# A nanobody on the helical face of a response regulator

The surface covered here is mostly helical, with a short loop crossing it. Greasy and aromatic side chains form its middle, and lysines, arginines and a few acids ring the edge. It belongs to a response regulator transcription factor from *Sulfurimonas* sp., possibly a single domain of it. The binder is a nanobody, which reaches the surface with its three variable loops, CDR1, CDR2 and CDR3. Both the poses and the shifts in binding come from how a structure prediction model judged each variant's interface; nothing was measured.

Target: MKSKLRLLYAEDEKIVRDFFLEIFKRYFEYIEVAENGKQALELYEKNKFDIAILDVSMPQLNGLNVASTIRETDSDIEIIMLAAFTDTDKLLKAINLHLFSYLSKPVKLKELDSTLNRVITKLSKNIKIKINDFYHWDVKKEKLYYLLDEVKLSKKEHSLTKILIQNPHKYHTSCEIQNTIMKSYPESDIHCNNTIQLISRFKKKMLKSYNKEHFFIDNVYGLGYKIIS

Starting nanobody: QVQLVQSGGGLVQAGGSLRLSCAASVRDFDNSIVGWYRQAPGKQRELVADIIGDSSKQYADSGKGRFTISRDNAKNTVYLQMNRLKPEDTAVYYCHAAMYDGSIEEAWGQGTQVTVSS

The two are predicted to dock like this:
């Protein structure tokens, strides 16, 4: 069964690229293919990927430079490098990139199969809570996504979202939310206006940035706030 | 030179089963894509099933759920178990191996007739 994980594959030699692309198609439903390092970065900037398989020796920008550039902004993408016999300098650079695997060319197909199955298994263990058809929460990363794009959350917006998601079928009063964010139980007469204002600003931000029909926080007077599923 | 020697074809009634075997005379057979293609009269050769490594299997829709590919690396042999055979499965079946060792090499078996009577 093909994985829904998204693969970026970069290889400059057409015959090799076409051969391995046919192999990768049996593992991945979504593949973007680059013919050089510059194209690989252009595809990376336009799309979201879970896995990159990069040949080291490519024109325009070699695979180690591509991997290094990606790592400047993405510590989570799994990177597999394909390299001809490595020297010490290439090995040392590869260590600092936190690669999933570093495979010597000519690539052994049995090793490639094992490596692909292991990376797919690793990434499939990520837990994602579906809020609706458009928003989900990544439990491991503690991040909110609209489709494939990360929603940037302030510290308080992050805490708010986490509270609501941990018990998504319950209404949470503004005071319950405030007490959890402040981590305070002794304040019996808490003014909960800060939470009401936080949610109002968060809603305005979300409705301005994303389709208003996809908004996911419900408010019922007297009951409080919860996730709309 | 890579040689692939096939066995196991023949005549079978619809609903029956056959097992095809393909033995390789190659040092690095377990590091290859191995599998089966078939060609019915007047039709193009088509993939039936193949396998990479120990576990990555691919099946054509025509045989999915009825055919099983497996390999025995100790014997350098790949097998196709064909169950619930239909007259539409009548074809010459070819073993195929593709290898990558700096360049792409491939080899074909001699072909084995499978005939499924109604």
């Amino acid at each position: 069964m093909k994985s829904k994980l998204r693969l970026l594959y970069a290889e400059d030699e057409k015959i090799v690229r076409d051969f391995f692309l046919e192999i990768f198609k049996r593992y991945f439903e979504y593949i973007e293919v680059a013919e050089n390092g510059k194209q690989a970065l252009e595809l990376y900037e336009k799309n979201k990927f879970d896995i990159a398989i990069l040949d080291v020796s490519m024109p325009q920008l070699n695979g180690l430079n591509v991997a290094s550039t990606i790592r400047e902004t993405d510590s989570d993408i799994e990177i597999i490098m394909l390299a001809a016999f490595t020297d010490t300098d290439k090995l040392l650079k590869a260590i600092n990139l936190h690669l999933f695997s570093y495979l010597s060319k000519p690539v052994k197909l049995k090793e490639l199969d094992s490596t692909l199955n292991r990376v797919i298994t690793k990434l499939s263990k990520n837990i994602k809570i579906k809020i609706n058809d458009f928003y989900h929460w990544d439990v491991k990363k503690e991040k909110l996504y609209y489709l494939l794009d990360e929603v940037k959350l302030s510290k308080k917006e992050h805490s708010l979202t986490k509270i609501l998601i941990q018990n998504p079928h319950k209404y949470h009063t503004s005071c319950e939310i405030q007490n959890t964010i402040m981590k305070s139980y002794p304040e019996s007469d808490i003014h909960c206006n800060n939470t009401i204002q936080l949610i109002s600003r968060f809603k305005k931000k979300m409705l301005k940035s994303y389709n208003k029909e996809h908004f996911f926080i419900d408010n019922v007077y007297g009951l409080g706030y919860k996730i709309i599923s | 030179q890579v040689q692939l020697v096939q066995s196991g074809g023949g005549l079978v009634q619809a609903g029956g089963s056959l097992r095809l075997s393909c033995a390789a005379s190659v040092r690095d057979f377990d590091n290859s894509i191995v599998g089966w293609y078939r060609q019915a009269p007047g039709k193009q050769r088509e993939l039936v099933a193949d396998i990479i490594g120990d576990s990555s299997k691919q099946y054509a829709d025509s045989g999915k759920g009825r055919f099983t590919i497996s390999r025995d690396n100790a014997k350098n042999t790949v097998y196709l178990q064909m169950n619930r055979l239909k007259p539409e499965d009548t074809a010459v079946y070819y073993c195929h191996a593709a290898m990558y060792d700096g360049s792409i090499e491939e080899a074909w078996g001699q072909g084995t007739q499978v005939t499924v009577s109604s």

Residues are numbered sequentially along each chain, not by an antibody scheme.

In the starting pose, Y100 and I104 of CDR3 lay on the target's hydrophobic patch, Y100 against V16, F19, F20 and P106, and I104 against I15 and F19. I33 of CDR1 and I52 of CDR2 extended that patch, both touching the target's I23. Around it, binder acids met target bases: D28 paired with K108, D50 with R26 and D54 with K110. N31 hydrogen-bonded to the target's backbone at L109 and K110. This design was the first baseline.

## The polar edge of CDR2

The first variant carried two mutations, S55→T and S56→N. In the baseline, S55 hydrogen-bonded to the target's N117, while S56 hydrogen-bonded to Y27 and packed against it. S55→T with S56→N: predicted to be no real change in binding, so the baseline stood. T55 now hydrogen-bonded to both D113 and N117 of the target. N56 kept its packing on Y27 but moved its hydrogen bonds to R26, one through its backbone and one through its side chain. Both replacements were polar, like the serines, so the pair probably traded one set of polar contacts for another of similar worth.

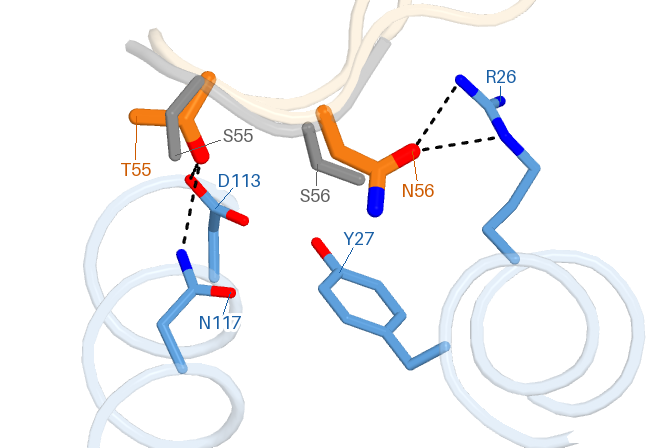
S55→T and S56→N beside the target's R26, Y27, D113 and N117, with the old side chains in gray, the new ones in orange and the target's residues in blue. These views use one predicted model apiece and draw its polar contacts as dashes; the description keeps to bonds found in a majority of the models.

The next variant changed D54→E. D54 formed a salt bridge with the target's K110. The entry for D54→E lists its predicted effect on binding as null, or close to it, and the baseline was kept. E54 no longer paired with K110 and only grazed the target's D113. Two acids have little to offer each other, so the new position explains no gain; that the lost salt bridge cost so little suggests it contributed only modestly.

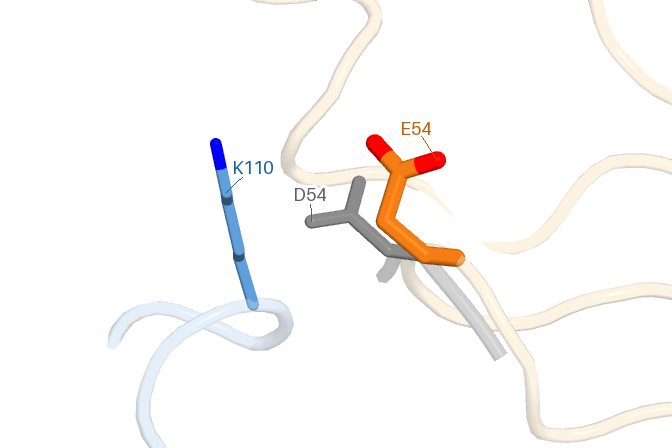
D54→E beside the target's K110.

S55 was then tested alone, as S55→G, which removed the side chain that hydrogen-bonded to N117. What happened to predicted binding with S55→G was that it stayed about where it was, and the baseline did not move. G55 made only slight contact with D113, and the neighboring S56 lost both its hydrogen bond to Y27 and its packing there. In return, A98 of CDR3 settled against the target's F19. That new hydrophobic contact may have offset the polar losses, though the contacts alone do not prove it.

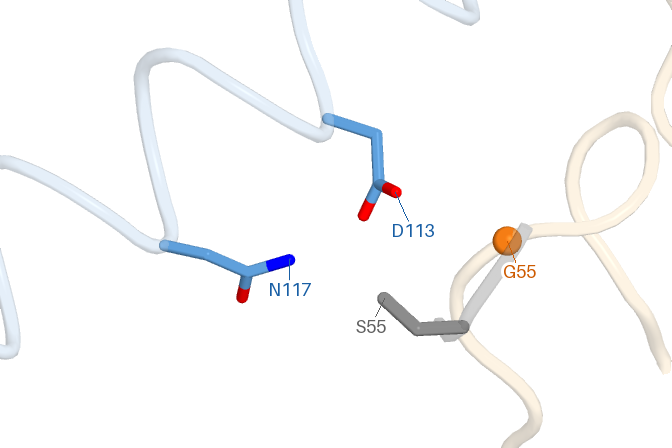
S55→G beside the target's D113 and N117.

## The hydrophobic middle and its flanks

Two mutations to the greasy core came together, I52→L and I104→P. I52 packed on the target's I23 and R26, and I104 on I15 and F19. Given I52→L and I104→P, the variant was expected to surpass the running best in binding the target, and it became the new baseline. L52 packed on R26 and D113, while P104 kept the same two partners as the isoleucine. Elsewhere, S56 gained hydrogen bonds to R26 through both backbone and side chain, but the salt bridges from D28 to K108 and from D54 to K110 disappeared. Both new residues stayed hydrophobic, which suits this patch, but the pair was never separated and neither can claim the gain.

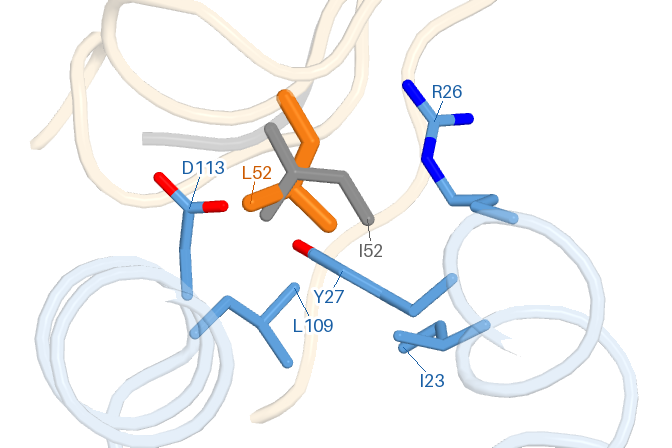
I52→L beside the target's I23, R26, Y27, L109 and D113.

On this new baseline, Q58→E was paired with D101→M. Q58 of CDR2 packed on the target's R26, and D101 of CDR3 made only slight contact with P106. It would seem that Q58→E with D101→M left predicted affinity for the target lower, and the baseline was retained. E58 still packed on R26, M101 held no steady contact, and L52 picked up packing on L109. These contacts do not account for the loss, and the two mutations cannot be told apart.

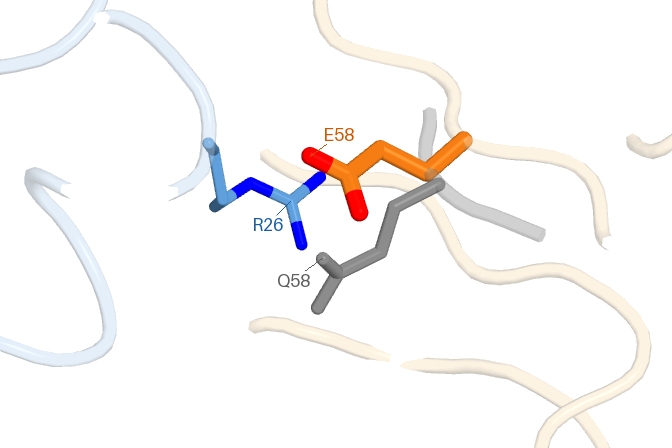
Q58→E beside the target's R26.

Another pair joined Q58→W to Y100→V. Q58 again lay on R26, while Y100 packed on the target's F19, F20, P106 and L109. Re: Q58→W and Y100→V on this binder, the variant was predicted to bind the target far more loosely, and the baseline remained. Neither new side chain could be placed with confidence. Valine is smaller than tyrosine and has no ring to set against F19 and F20, which may be part of the reason, but the tryptophan arrived at the same time and may share the blame.

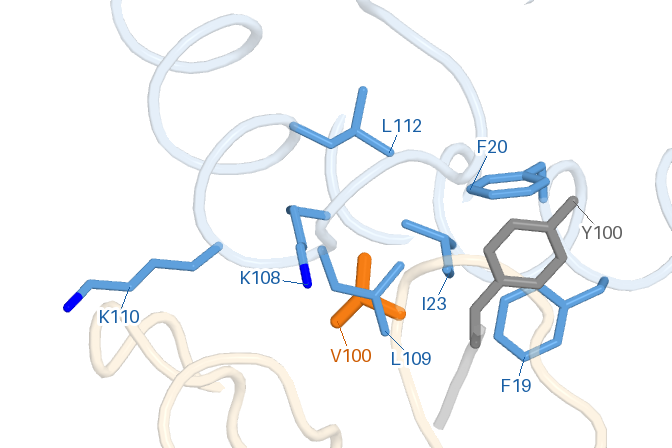
Y100→V, laid onto the earlier design's pose, beside the target's F19, F20, I23, K108, L109, K110 and L112.

Y100 changed again in the following variant, this time to methionine, together with S56→Y. The tyrosine had the same four partners as before; S56 held R26 by backbone and side-chain hydrogen bonds and packed on Y27. S56→Y with Y100→M: a much worse binder by prediction, and the baseline was unchanged. The model gave no trustworthy position for either residue. Methionine is hydrophobic but not aromatic, so the missing ring is again a plausible cause, with the bulky new tyrosine at position 56 as another.

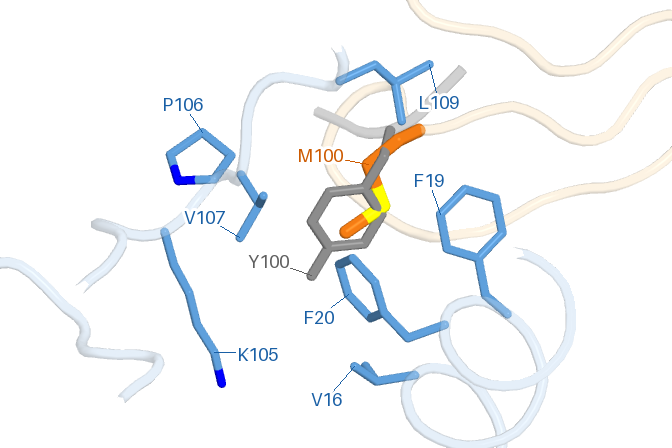
Y100→M beside the target's V16, F19, F20, K105, P106, V107 and L109.

## The acids facing K110

In CDR1, D30→E was made alone. In the current baseline, D30 packed on the target's K110 and formed a salt bridge with it. The entry for D30→E lists its predicted effect on binding as favorable, and this variant became the baseline. E30 kept both contacts with K110. Around it, the salt bridges from D28 to K108 and from D54 to K110 returned, and L52 gained packing on L109, while N31 lost its own. Glutamate keeps the negative charge on a longer side chain, which may let it meet the lysine with less strain on its neighbors.

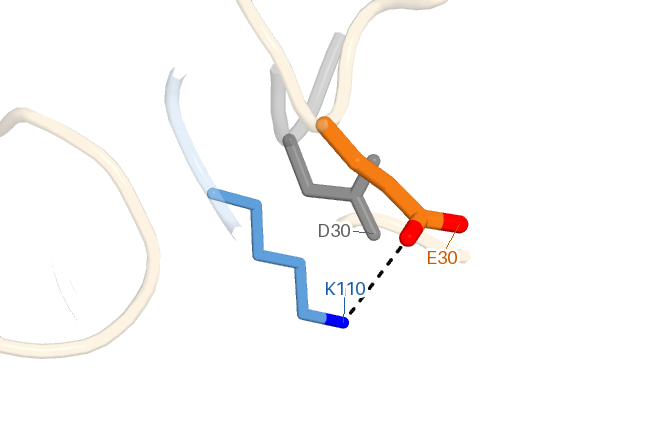
D30→E beside the target's K110.

With E30 in place, D54→E was revisited, now alongside S56→N. D54 packed on K110 and formed a salt bridge with it; S56 hydrogen-bonded to R26 through backbone and side chain and packed on Y27. What happened to predicted binding with D54→E and S56→N was that it stayed nearly put, leaving the baseline in place. E54 reproduced both contacts with K110. N56 kept those of S56 and added packing on R26, while L52 lost its contact with L109. Charge and polarity were both conserved, which fits the small effect.

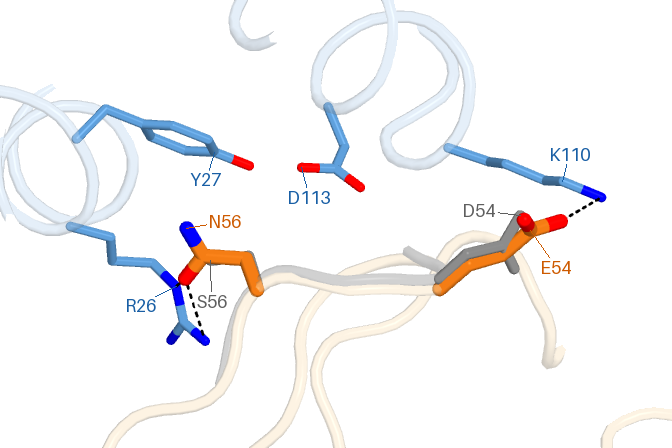
D54→E and S56→N beside the target's R26, Y27, K110 and D113.

## CDR3 near I15 and F19

S103→Y placed a large aromatic residue where the serine had no steady contact with the target. Given S103→Y, the variant was expected roughly to equal the running best in binding the target, and the baseline was not replaced. Y103 did pack on the target's I15. Extra contact area does not always add affinity, and here the new touch perhaps only repaid the cost of ordering a bulky side chain.

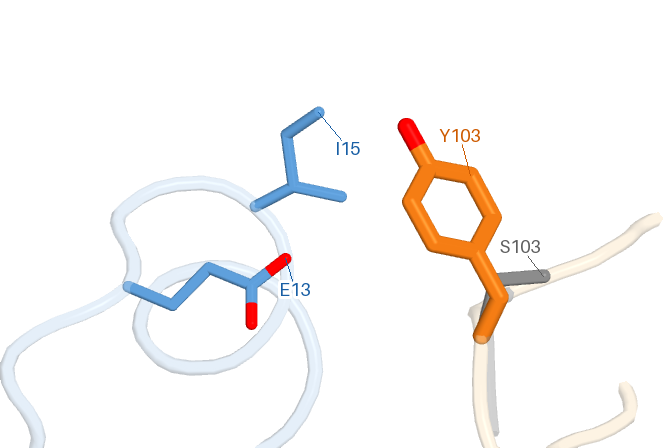
S103→Y beside the target's E13 and I15.

Next door, P104→G removed the proline that packed on I15 and F19. It would seem that P104→G left predicted affinity for the target far lower, and the baseline held. G104 had no reliably predicted position. Glycine has no side chain to cover the two hydrophobic residues, and it makes the loop more flexible; either could explain the loss.

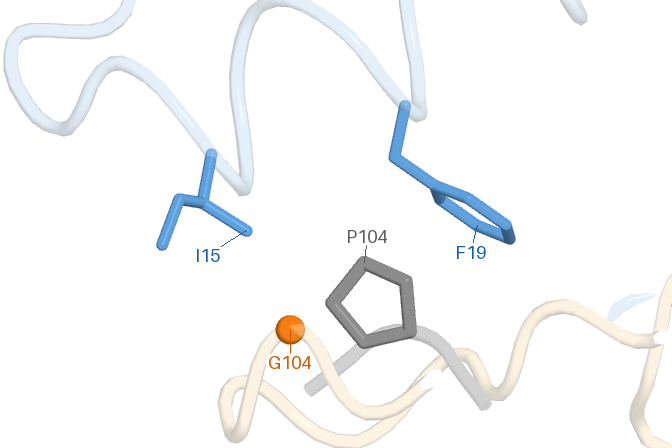
P104→G beside the target's I15 and F19.

## The turn of CDR2

G53 sits in CDR2 close to the target's K110 and D113, touching both only lightly, and the next mutation was G53→R. Re: G53→R on this binder, it was predicted to bind the target far more loosely, and the baseline stayed. The arginine could not be placed with confidence. A long, positively charged side chain had replaced almost nothing, close to a lysine, so crowding and repulsion are both likely contributors.

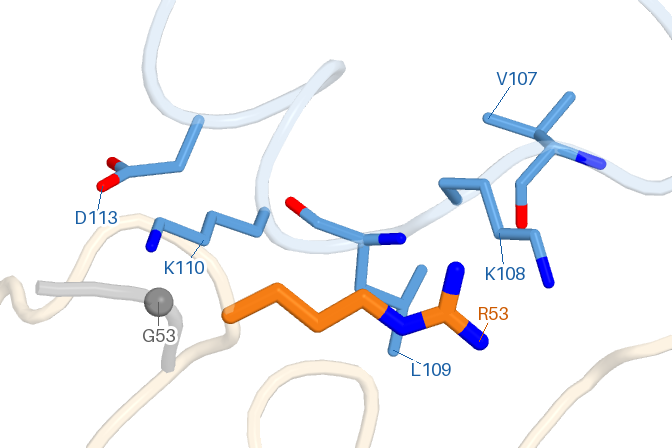
G53→R, laid onto the earlier design's pose, beside the target's V107, K108, L109, K110 and D113.

I51→T and S55→A were then combined. I51 only brushed R26, while S55 hydrogen-bonded to D113 and N117. I51→T with S55→A: about the same binder by prediction, and no new baseline. T51 touched R26 as lightly as before, and A55 packed on K110 and D113 without a hydrogen bond. The salt bridges from D28 to K108 and from E30 to K110 were lost, as was N31's hydrogen bond to the backbone of K110. In exchange, N31 packed on L109, and I33 and A98 packed on F19. Nonpolar gains may have balanced polar losses.

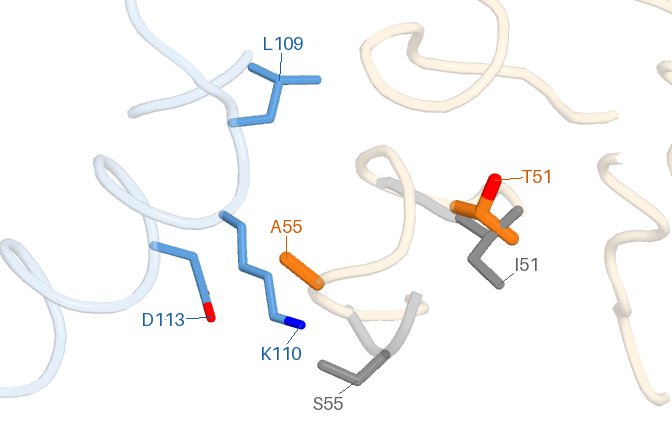
S55→A and I51→T, with the old binder laid onto the new pose, beside the target's L109, K110 and D113.

## The CDR3 tyrosine

Y100→R tested the tyrosine by itself, where it packed on the target's F19, F20 and P106. The entry for Y100→R lists its predicted effect on binding as strongly unfavorable, and the baseline was not displaced. R100 had no confidently predicted position. Arginine brings a positive charge and no aromatic ring to a largely hydrophobic patch, a poor exchange for tyrosine.

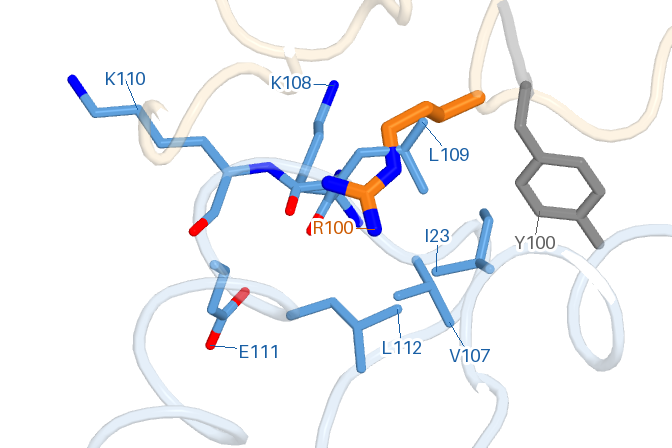
Y100→R, laid onto the earlier design's pose, beside the target's I23, V107, K108, L109, K110, E111 and L112.

The best design overall was therefore the one carrying D30→E, I52→L and I104→P. It was predicted to bind far better than the starting nanobody, though its modelled interface was only moderately confident.

Final nanobody: QVQLVQSGGGLVQAGGSLRLSCAASVRDFENSIVGWYRQAPGKQRELVADILGDSSKQYADSGKGRFTISRDNAKNTVYLQMNRLKPEDTAVYYCHAAMYDGSPEEAWGQGTQVTVSS

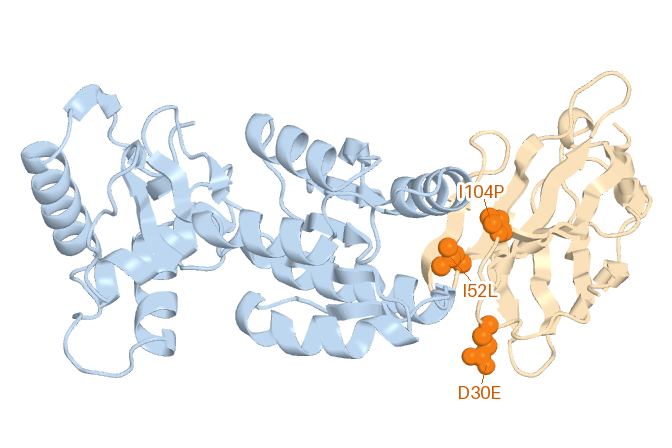
The whole final complex, with the target in pale blue, the binder in pale orange and the side chains that differ from the start as orange spheres.

## What this target wants from a binder

The predictions favor a hydrophobic center with an acidic rim. At position 100 they favor tyrosine, set against F19, F20 and P106: arginine alone was strongly unfavorable, and valine and methionine fared as badly, though each came with a second mutation. Position 104 needs a side chain that covers I15 and F19. Proline did this well and glycine did not, while proline's advantage over isoleucine remains tied to I52→L. Leucine at 52 suits the ground between I23 and L109, with the same doubt.

Around K108 and K110, the predictions favor acids. Glutamate at 30 was the one single mutation that helped, and position 54 accepted either acid. D28 and D50 pair with K108 and R26 in the final pose, but neither was varied.

Positions 55 and 56 look forgiving of small changes. Glycine at 55 made little difference, nor did threonine or alanine there, or asparagine at 56, in paired variants. What the predictions advise against is a long, positive side chain at position 53, the loss of the ring at 100 and the loss of the side chain at 104. Changes at Q58 also merit caution, although both were tested only in company.